An arginine gives this target site much of its character: it holds a positive charge right beside a run of small and greasy side chains, so a binder has to satisfy both. The target is a DUF4262 domain-containing protein from Actinomycetes, and the sequence shown may be one domain of it.

Target: MAICFELVVNFGDDAEAAQTAARIDPKPRVLRAGAHRIPLHRPMLAKVGSYIELSILPVAVSWGCGLDGSLPRFELTAAELTELGNQLYELLAQFHGYVAAKVGWDPESLVNPTELRREWSDELNIGSIHGLVLCEELHAELDLSSDYEVFQPGYRWIPYRGEDLTGD

The binder is a nanobody of 116 residues, numbered here straight along the chain.

Starting nanobody: QVQLVESGGGLVQPGGRLRLSCAASGFTFDKYEMQWYRQSPGTERELVAAIYAGFDLADYGDSVKGRFTISRDNAKTTVYLEMNSLKPEDTATYYCSAVNKYGHYWGRGTQVTVSS

Co-folded model of the target and the binder:
Amino acid sequence: MAICFELVVNFGDDAEAAQTAARIDPKPRVLRAGAHRIPLHRPMLAKVGSYIELSILPVAVSWGCGLDGSLPRFELTAAELTELGNQLYELLAQFHGYVAAKVGWDPESLVNPTELRREWSDELNIGSIHGLVLCEELHAELDLSSDYEVFQPGYRWIPYRGEDLTGD
Amino acid sequence: QVQLVESGGGLVQPGGRLRLSCAASGFTFDKYEMQWYRQSPGTERELVAAIYAGFDLADYGDSVKGRFTISRDNAKTTVYLEMNSLKPEDTATYYCSAVNKYGHYWGRGTQVTVSS
Repeated sequence: MAICFELVVNFGDDAEAAQTAARIDPKPRVLRAGAHRIPLHRPMLAKVGSYIELSILPVAVSWGCGLDGSLPRFELTAAELTELGNQLYELLAQFHGYVAAKVGWDPESLVNPTELRREWSDELNIGSIHGLVLCEELHAELDLSSDYEVFQPGYRWIPYRGEDLTGD
Repeated sequence: QVQLVESGGGLVQPGGRLRLSCAASGFTFDKYEMQWYRQSPGTERELVAAIYAGFDLADYGDSVKGRFTISRDNAKTTVYLEMNSLKPEDTATYYCSAVNKYGHYWGRGTQVTVSS
């Protein structure tokens, strides 16, 4: 069973915006985590039920990831993993036309509005999902009681606070 | 058992056309991005075309845009590369590939030779 560390972005039905986001880097981007230089896998687009999902994965950070094969795993501290997360949010800020996004371990359910309403409504209301980015329309539809901050024009979030090492 | 089996390669004259096929088995085809790569001796593998999982979008390498078309048939678990206006520089071994975040699989390749 794989546990992937990634940026996941829900583009709704906007295939053009999704493809544009996937093409922002013509060469694989290399991120910093302490002394490590960690490339990204080629961005992955797929339709997941009713929406288009973009996934961006650092190479050899995930557990059990088939993409990495026999590559040596990066052993990262919490601070180093947080440094990766911050850079993934910097990349996200260059994207347009998305509905929801999250950096984390297997964050896919958090960018699914149906799943958010069904499984995460309490967490949404108290603002405990740090790093969940919502477009203004979705944020308004969810009718949340917590004060979400501006992530970028047209988007709101509870600011990312980093990762801990409990990726088991 | 994952298998990707390419076919349709061969010898063709400049300006000609070929259609490559890649029959896939052993994985959930619908959940994988399907790709064609090519490689000439002494060069690195290059991405020729990609078609995403679950929607009708494709990307192409600059040298083949407008000449090559990738498509997929999920019912037949097969991906195709239609190659038109072939040039000698298209001569290469063409590889089918399937990728998602859980796996990256390769076929054994099919030879395309464009020569007078």

The arginine is the target's R42, and the binder's E33, in CDR1, formed a salt bridge with it. CDR2 covered the greasy run: the binder's F55 lay against the target's A15, L45, A46, K47 and I52, while its A53 paired backbone to backbone with K47. Further along CDR2, D59 met the target's Q19 and R23. In CDR3, K101 reached two target acids, E6 and E108. Each structure, like each change in binding, was computed and not measured.

Trial 1 made two swaps, F55W in CDR2 and N100Q in CDR3. F55 filled the greasy patch described above, whereas N100 made only slight contact with the target's M44 and L67. The pair was strongly disfavored by the calculation, and the parent sequence stayed as it was. Neither new side chain could be placed reliably, so there were no new contacts to read. Tryptophan's extra bulk may have been hard to fit at 55, but N100Q changed too, and the two effects can't be separated.

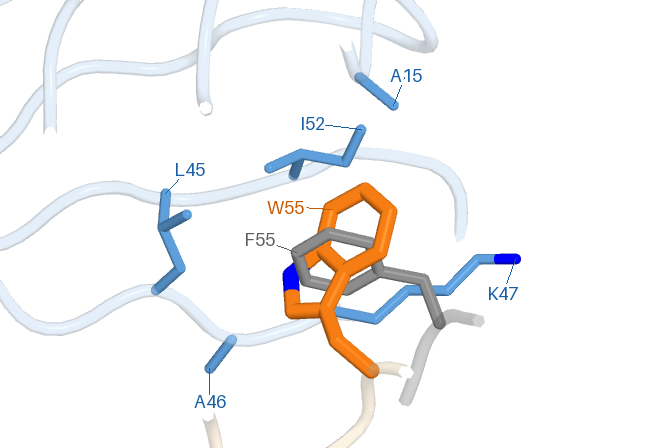
Close-up of F55W, with the old side chain gray, the new one orange and the target's A15, L45, A46, K47 and I52 in blue. Only one of the repeated predictions is pictured each time, with dashes for its possible hydrogen bonds; only those that persist from model to model count as bonds in the text.

Trial 2 returned to position 55 with a single swap, F55L, replacing the aromatic ring with a smaller, branched greasy chain. This one was favored by the calculation, and L55 was carried into the parent sequence. The leucine still lay against the target's L45, A46, K47 and I52 and gave up only the contact with A15. A likely reason is that leucine stays greasy while asking for less room.

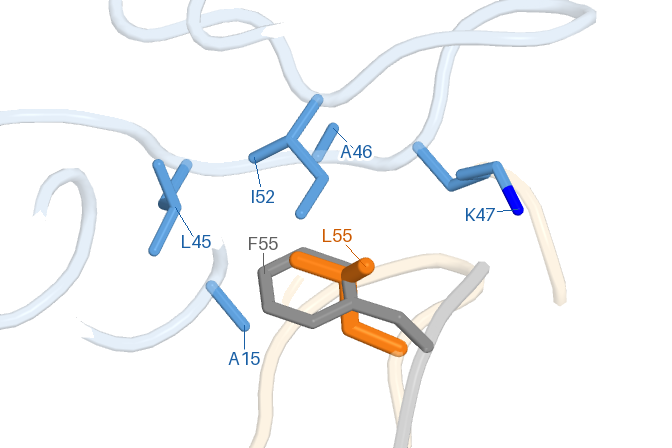
Close-up of F55L beside the target's A15, L45, A46, K47 and I52.

Trial 3 tested N100G, which removed a polar side chain that had only grazed the target's M44 and L67. It was predicted to weaken binding by a wide margin, so N100 was kept. The glycine sat near the same two residues, as lightly as before. The contacts don't explain so large a loss; a change within the CDR3 loop itself is possible, but unproven.

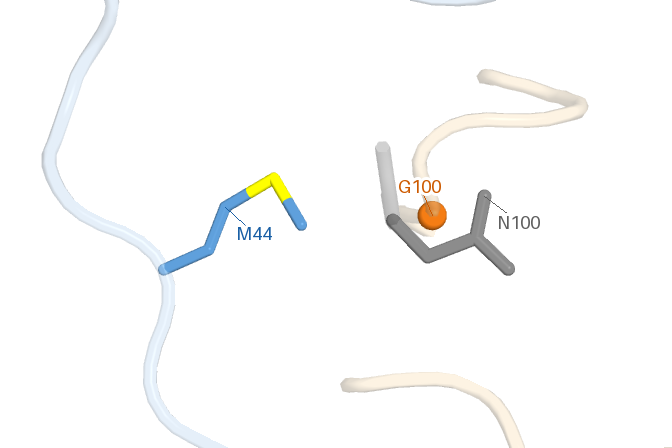
Close-up of N100G near the target's M44.

Trial 4 made the swap Y52L in CDR2, where the tyrosine had rested against the target's L45. The modelled interface deteriorated badly, and the parent sequence kept its tyrosine. The leucine had no dependable position in the model. Leucine is greasy too, so greasiness alone was apparently not enough; the lost aromatic ring or hydroxyl may have mattered.

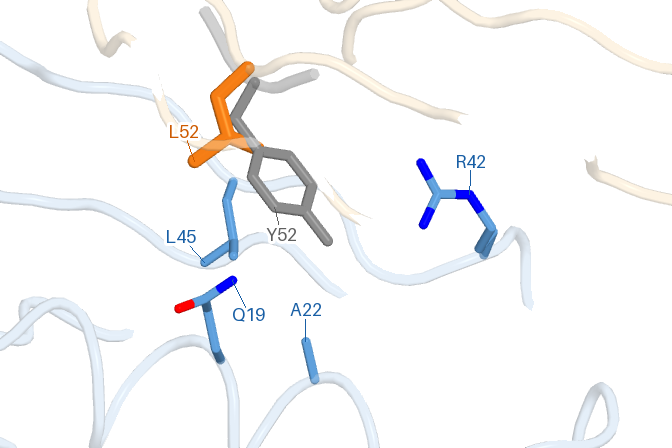
Close-up of Y52L with the target's Q19, A22, R42 and L45.

Trial 5 combined Y52F, which keeps the ring and drops the hydroxyl, with L57W, which enlarges a CDR2 leucine that had lain against the target's A15 and Q19. The calculation disfavored the pair strongly, and neither swap was kept. F52 still covered L45, and W57 reached L45 as well as A15 and Q19. Nearby, however, the binder's L55 lost A46, and both A58 and D59 lost their hydrogen bonds to Q19. The large tryptophan may have crowded its neighbors, though the trial can't clear Y52F of blame.

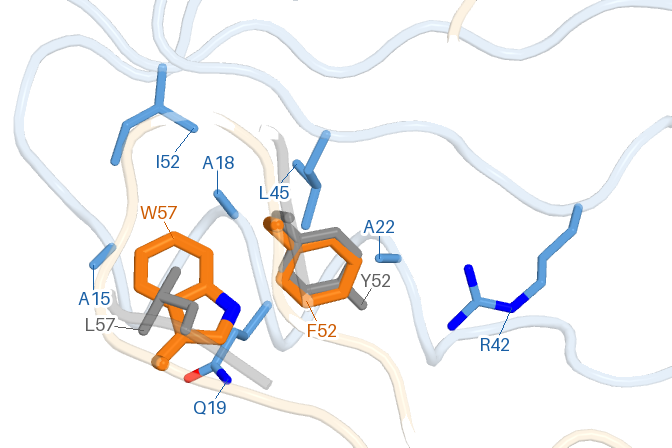
Close-up of L57W and Y52F with the target's A15, A18, Q19, A22, R42, L45 and I52.

Trial 6 went back to CDR3 with N100V, exchanging the polar asparagine, still only lightly in touch with M44 and L67, for a greasy branched side chain. Binding was predicted to weaken greatly, and the parent sequence was unchanged. The valine could not be placed with confidence. With so little contact to lose, the interface again offers no clear reason.

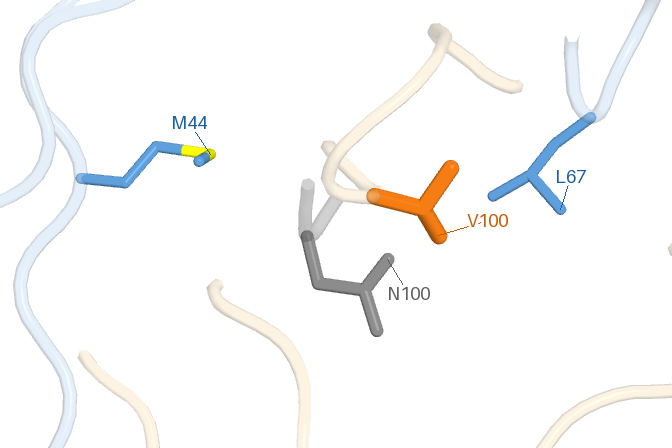
Close-up of N100V near the target's M44 and L67.

Trial 7 paired G54K in CDR2 with V99F in CDR3. G54 had lightly met the target's K47, and V99 had done the same with M44 and L67. The modelled interface was much worse, and both old residues stayed. Neither replacement had a trustworthy position. Each swap added considerable bulk, which may have been hard to accommodate, but the trial doesn't show which one did the harm.

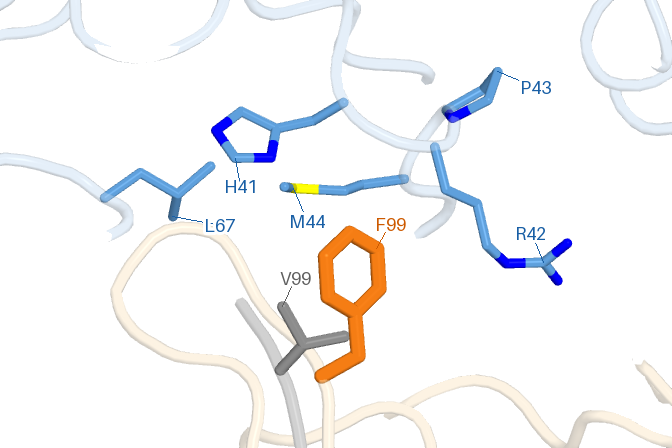
Close-up of V99F with the target's H41, R42, P43, M44 and L67.

Trial 8 tried N100T, a smaller polar side chain in place of the asparagine that skimmed M44 and L67. It was heavily disfavored by the calculation, and N100 remained in the parent sequence. The threonine's placement was uncertain. Since threonine is polar as well, polarity by itself did not seem to be what the position needed, and the contacts say no more.

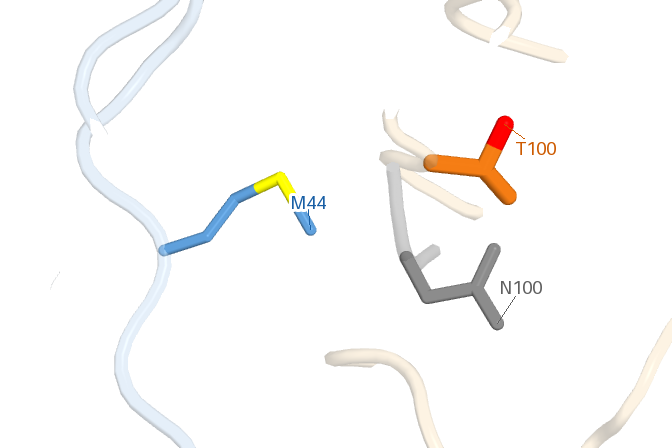
Close-up of N100T near the target's M44.

Trial 9 joined Y52W to D59E. In the parent sequence, Y52 lay on the target's L45, while D59 hydrogen-bonded to Q19 and rested against I24. The pair was predicted to weaken binding, clearly but less drastically than many others, and it was not carried forward. W52 covered both Q19 and L45, and E59 formed a salt bridge with R23. The binder's A53 gained contact with A46, but L55 lost L45. The larger tryptophan may have taken some of the leucine's space; how much the longer acid mattered is unknown.

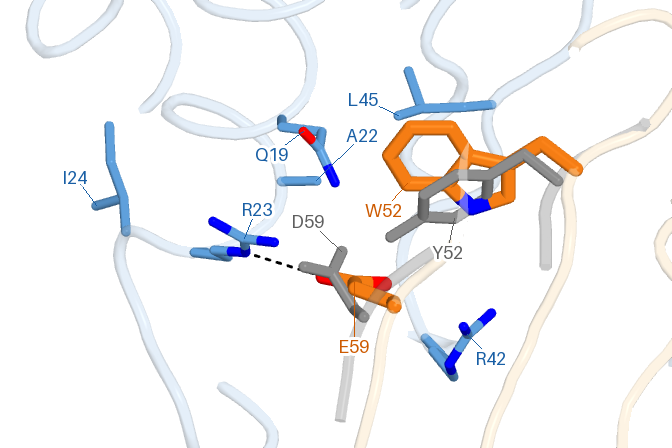
Close-up of Y52W and D59E with the target's Q19, A22, R23, I24, R42 and L45.

Trial 10 combined L57P with G103E. L57 had covered the target's A15 and Q19, and G103, in CDR3, had sat lightly by L67. The outcome was a large predicted loss, leaving the parent sequence in place. P57 kept Q19 but not A15, and E103 only grazed G66. The binder's A58 gained a backbone hydrogen bond to R23, and D59 a salt bridge with R42. Against that, A53 lost its backbone pairing with K47, and L55 lost A46 and K47. Proline is rigid and may have disturbed CDR2, but G103E was not tested separately.

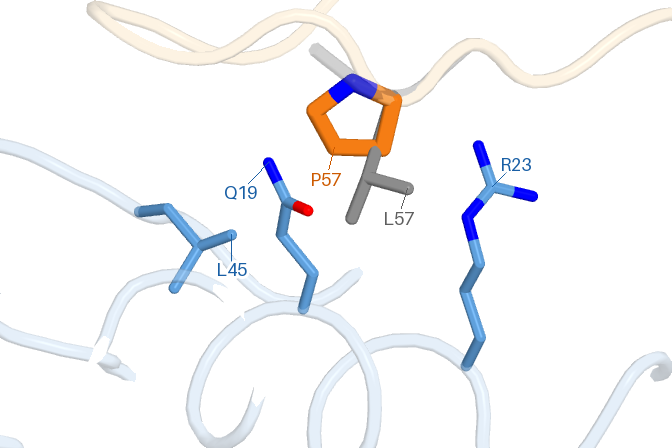
Close-up of L57P with the old binder laid onto the new pose and the target's Q19, R23 and L45.

Trial 11 made the swaps L55Y and D59V. L55 covered the target's L45, A46, K47 and I52; D59 held its hydrogen bond to Q19 and its contact with I24. The modelled interface deteriorated sharply, and both residues were retained. Neither new side chain had a dependable position. Tyrosine brought bulk and a polar group to a greasy patch, while valine removed a negative charge near R23; either could have hurt.

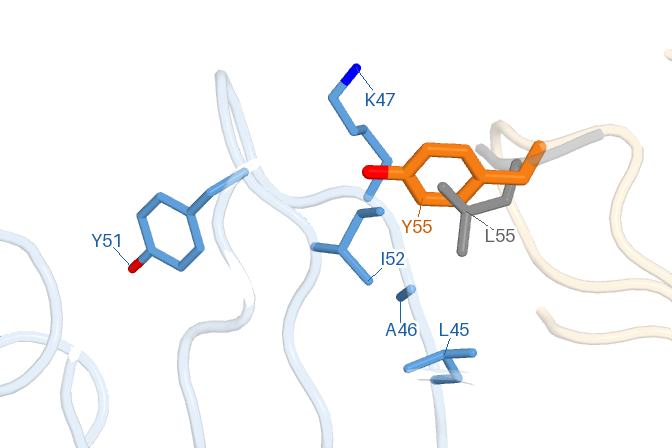
Close-up of L55Y laid onto the earlier design's pose, with the target's L45, A46, K47, Y51 and I52.

Trial 12 changed two neighbors in CDR3, Y102S and G103E. Y102 had made slight contact with the target's M1 and L67, and G103 with L67. Together the swaps were predicted to strengthen binding, and both entered the parent sequence. S102 hydrogen-bonded to the backbone of A2 and paired backbone to backbone with G66, while E103 stayed only lightly in touch with G66. The binder's V99 now lay against L67 and its H104 against G66, though A58 and D59 lost their hydrogen bonds to Q19. Serine's small, polar side chain may suit this stretch, but the gain belongs to the pair.

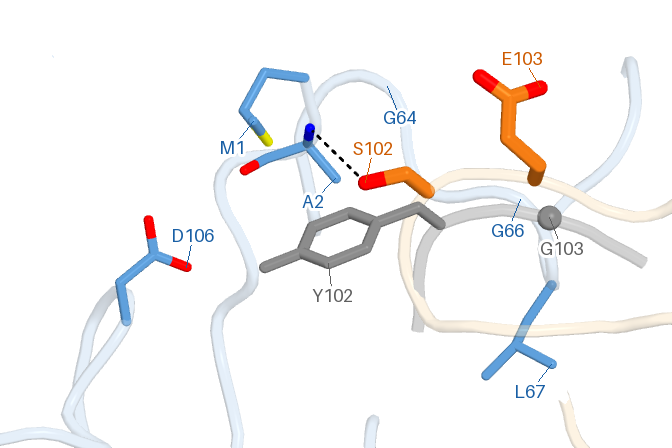
Close-up of Y102S and G103E with the target's M1, A2, G64, G66, L67 and D106.

Trial 13 tested G54Q, giving a side chain to a CDR2 glycine that lay lightly beside the target's K47. The swap was disfavored by the calculation, and the glycine stayed. Q54 touched K47 no more firmly than before. The contacts leave the loss unexplained, though a longer side chain may simply have been unwelcome here.

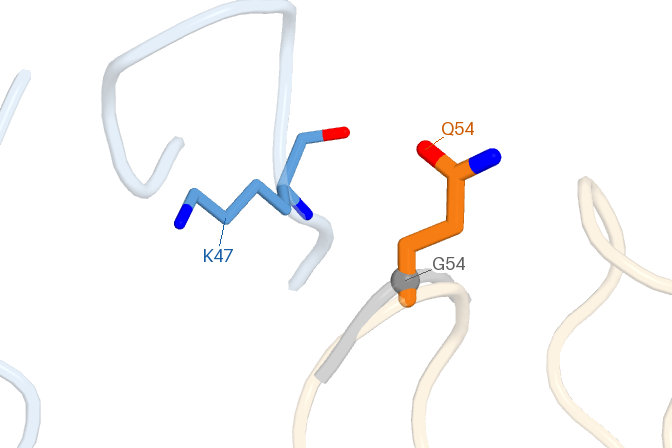
Close-up of G54Q near the target's K47.

Trial 14 paired L57Y with A58L. L57 covered A15 and Q19 on the target, and A58 sat lightly against Q19 and R23. Binding was predicted to weaken severely, and the parent sequence held. Y57 lay on Q19 and R23 and hydrogen-bonded to R23, but no longer covered A15. The backbone of L58 bonded to R23, and the binder's D59 formed a salt bridge with R42. These polar gains evidently did not compensate, perhaps because greasy contact with A15 was lost.

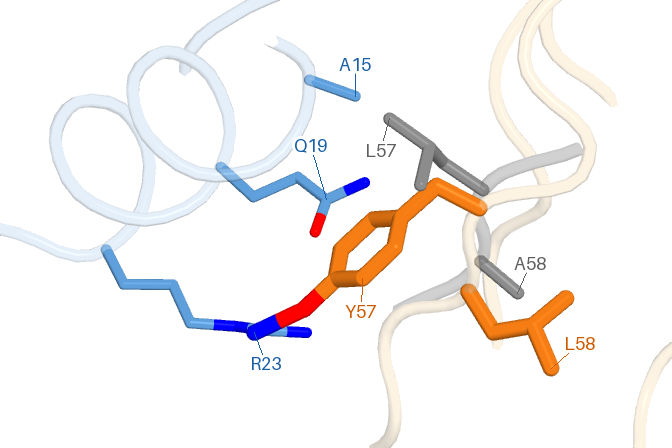
Close-up of L57Y and A58L with the target's A15, Q19 and R23.

Trial 15 combined G54L with D59T. G54 was still only lightly in touch with K47, while D59 now made a salt bridge with the target's R23. The result was strongly disfavored, so neither swap was kept. L54 covered A46, K47 and I52, and T59 hydrogen-bonded to R42. The binder's Y52 gained P43, and L55 gained Q19 but lost A46. A53 lost its backbone pairing with K47, and the framework residue L47 lost R42. Threonine carries no charge to answer R23, which may explain part of the loss.

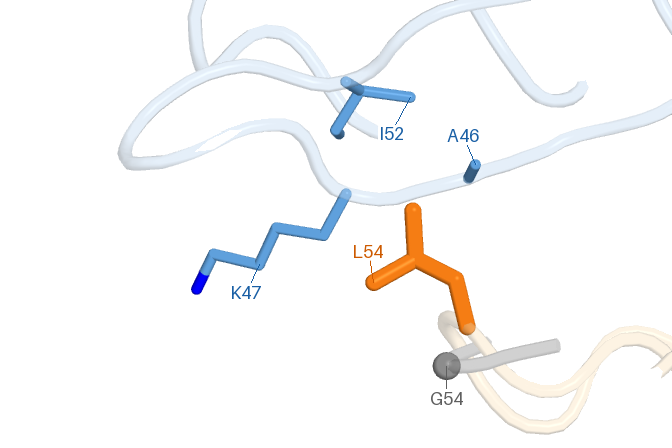
Close-up of G54L with the old binder laid onto the new pose and the target's A46, K47 and I52.

Trial 16 made two small-looking swaps, A53S and A58L. A53 paired its backbone with that of the target's K47, and A58 lay lightly by Q19 and R23. The modelled interface was far poorer, and both alanines remained. S53 stayed near L45, A46 and K47 but lost the backbone pairing. The backbone of L58 bonded to Q19, and the binder's D59 reached R42. The missing pairing is a plausible cause, though the bulkier L58 may have contributed.

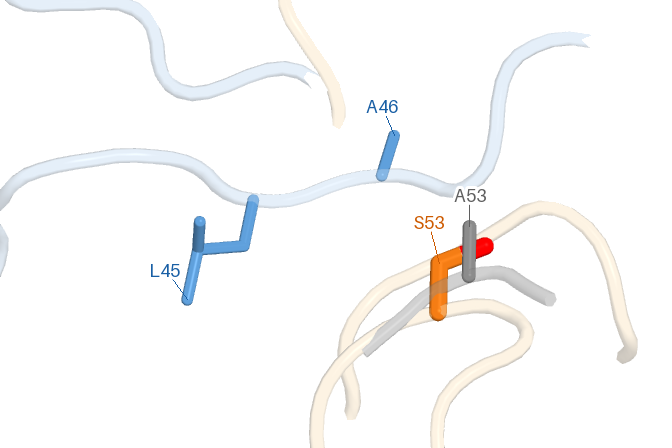
Close-up of A53S near the target's L45 and A46.

Trial 17 tested G54K by itself, at the glycine beside the target's K47. It was predicted to weaken binding greatly, and G54 was kept. K54 made only light contact with K47. Elsewhere the binder's A58 gained a backbone hydrogen bond to Q19, but S102 lost its bond to A2 and H104 its contact with G66. Two positive charges brought close together repel, which probably counted against this swap.

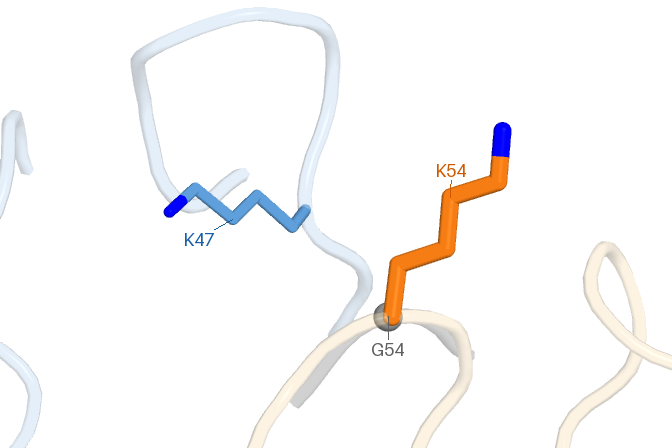
Close-up of G54K near the target's K47.

Trial 18 joined Y52Q to N100G. In the parent sequence, Y52 hydrogen-bonded to the target's R42 and lay on L45, while N100 lightly met M44, G66 and L67. The calculation disfavored the pair by a wide margin, and the parent sequence stood. The whole binder shifted on the target. Q52 hydrogen-bonded to the backbone of P43 and L45, and G100 kept only a light touch on M44. G54 and D59 gained polar contacts and K101 reached the target's L57, but A53 lost its pairing with K47, L55 lost A46, and L47 lost R42. Glutamine has no ring to cover L45, a likely part of the cost.

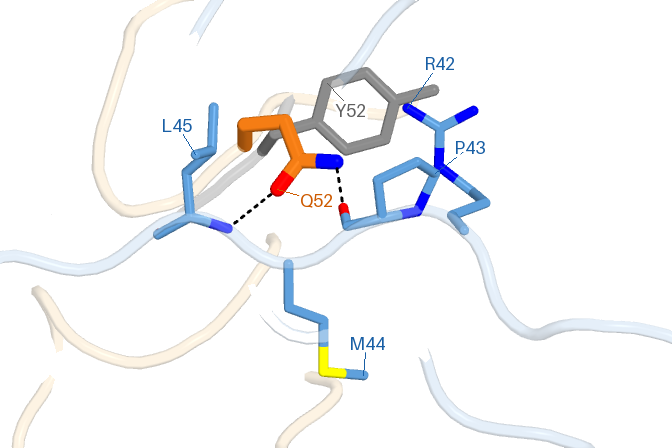
Close-up of Y52Q with the old binder laid onto the new pose and the target's R42, P43, M44 and L45.

The best design overall was therefore the parent sequence from trial 12, which carries F55L, Y102S and G103E and is predicted to bind far better than the starting nanobody.

Final nanobody: QVQLVESGGGLVQPGGRLRLSCAASGFTFDKYEMQWYRQSPGTERELVAAIYAGLDLADYGDSVKGRFTISRDNAKTTVYLEMNSLKPEDTATYYCSAVNKSEHYWGRGTQVTVSS

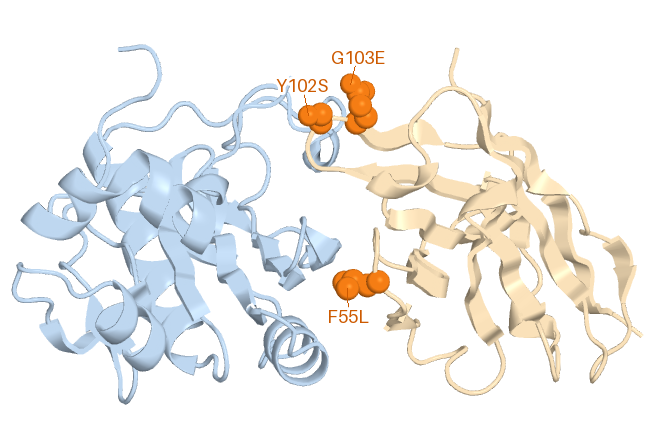
The whole final complex, with the target pale blue, the binder pale orange and the side chains that differ from the start shown as orange spheres.

What does this target want from a binder? For the greasy run from L45 to I52, the predictions favor a compact greasy side chain at binder position 55: leucine did better than phenylalanine, while tryptophan and tyrosine failed in the company of other swaps. At 52 they favor tyrosine, which covers L45 and bonds to R42. Leucine failed there alone; phenylalanine, tryptophan and glutamine failed only in pairs. Leucine at 57, against A15 and Q19, outdid every pair that replaced it.

Charge should answer charge. E33 faces R42, D59 faces R23, and K101 sits among the target's acids E6, E53 and E108. E33 and K101 were never varied, so their value is inferred from contacts, and D59 was only ever changed alongside another residue. Small residues at 53 and 58 also look worth keeping, A53 for its backbone pairing with K47, though the evidence again comes from paired swaps.

The predictions favor glycine at 54, where glutamine and lysine each failed alone, and a second positive charge beside K47 looks especially unwise. They favor asparagine at 100 too, since glycine, valine and threonine all failed there singly, for reasons the contacts don't reveal. Near A2 and G66, serine at 102 with glutamate at 103 is favored as a pair; the share of each is unknown.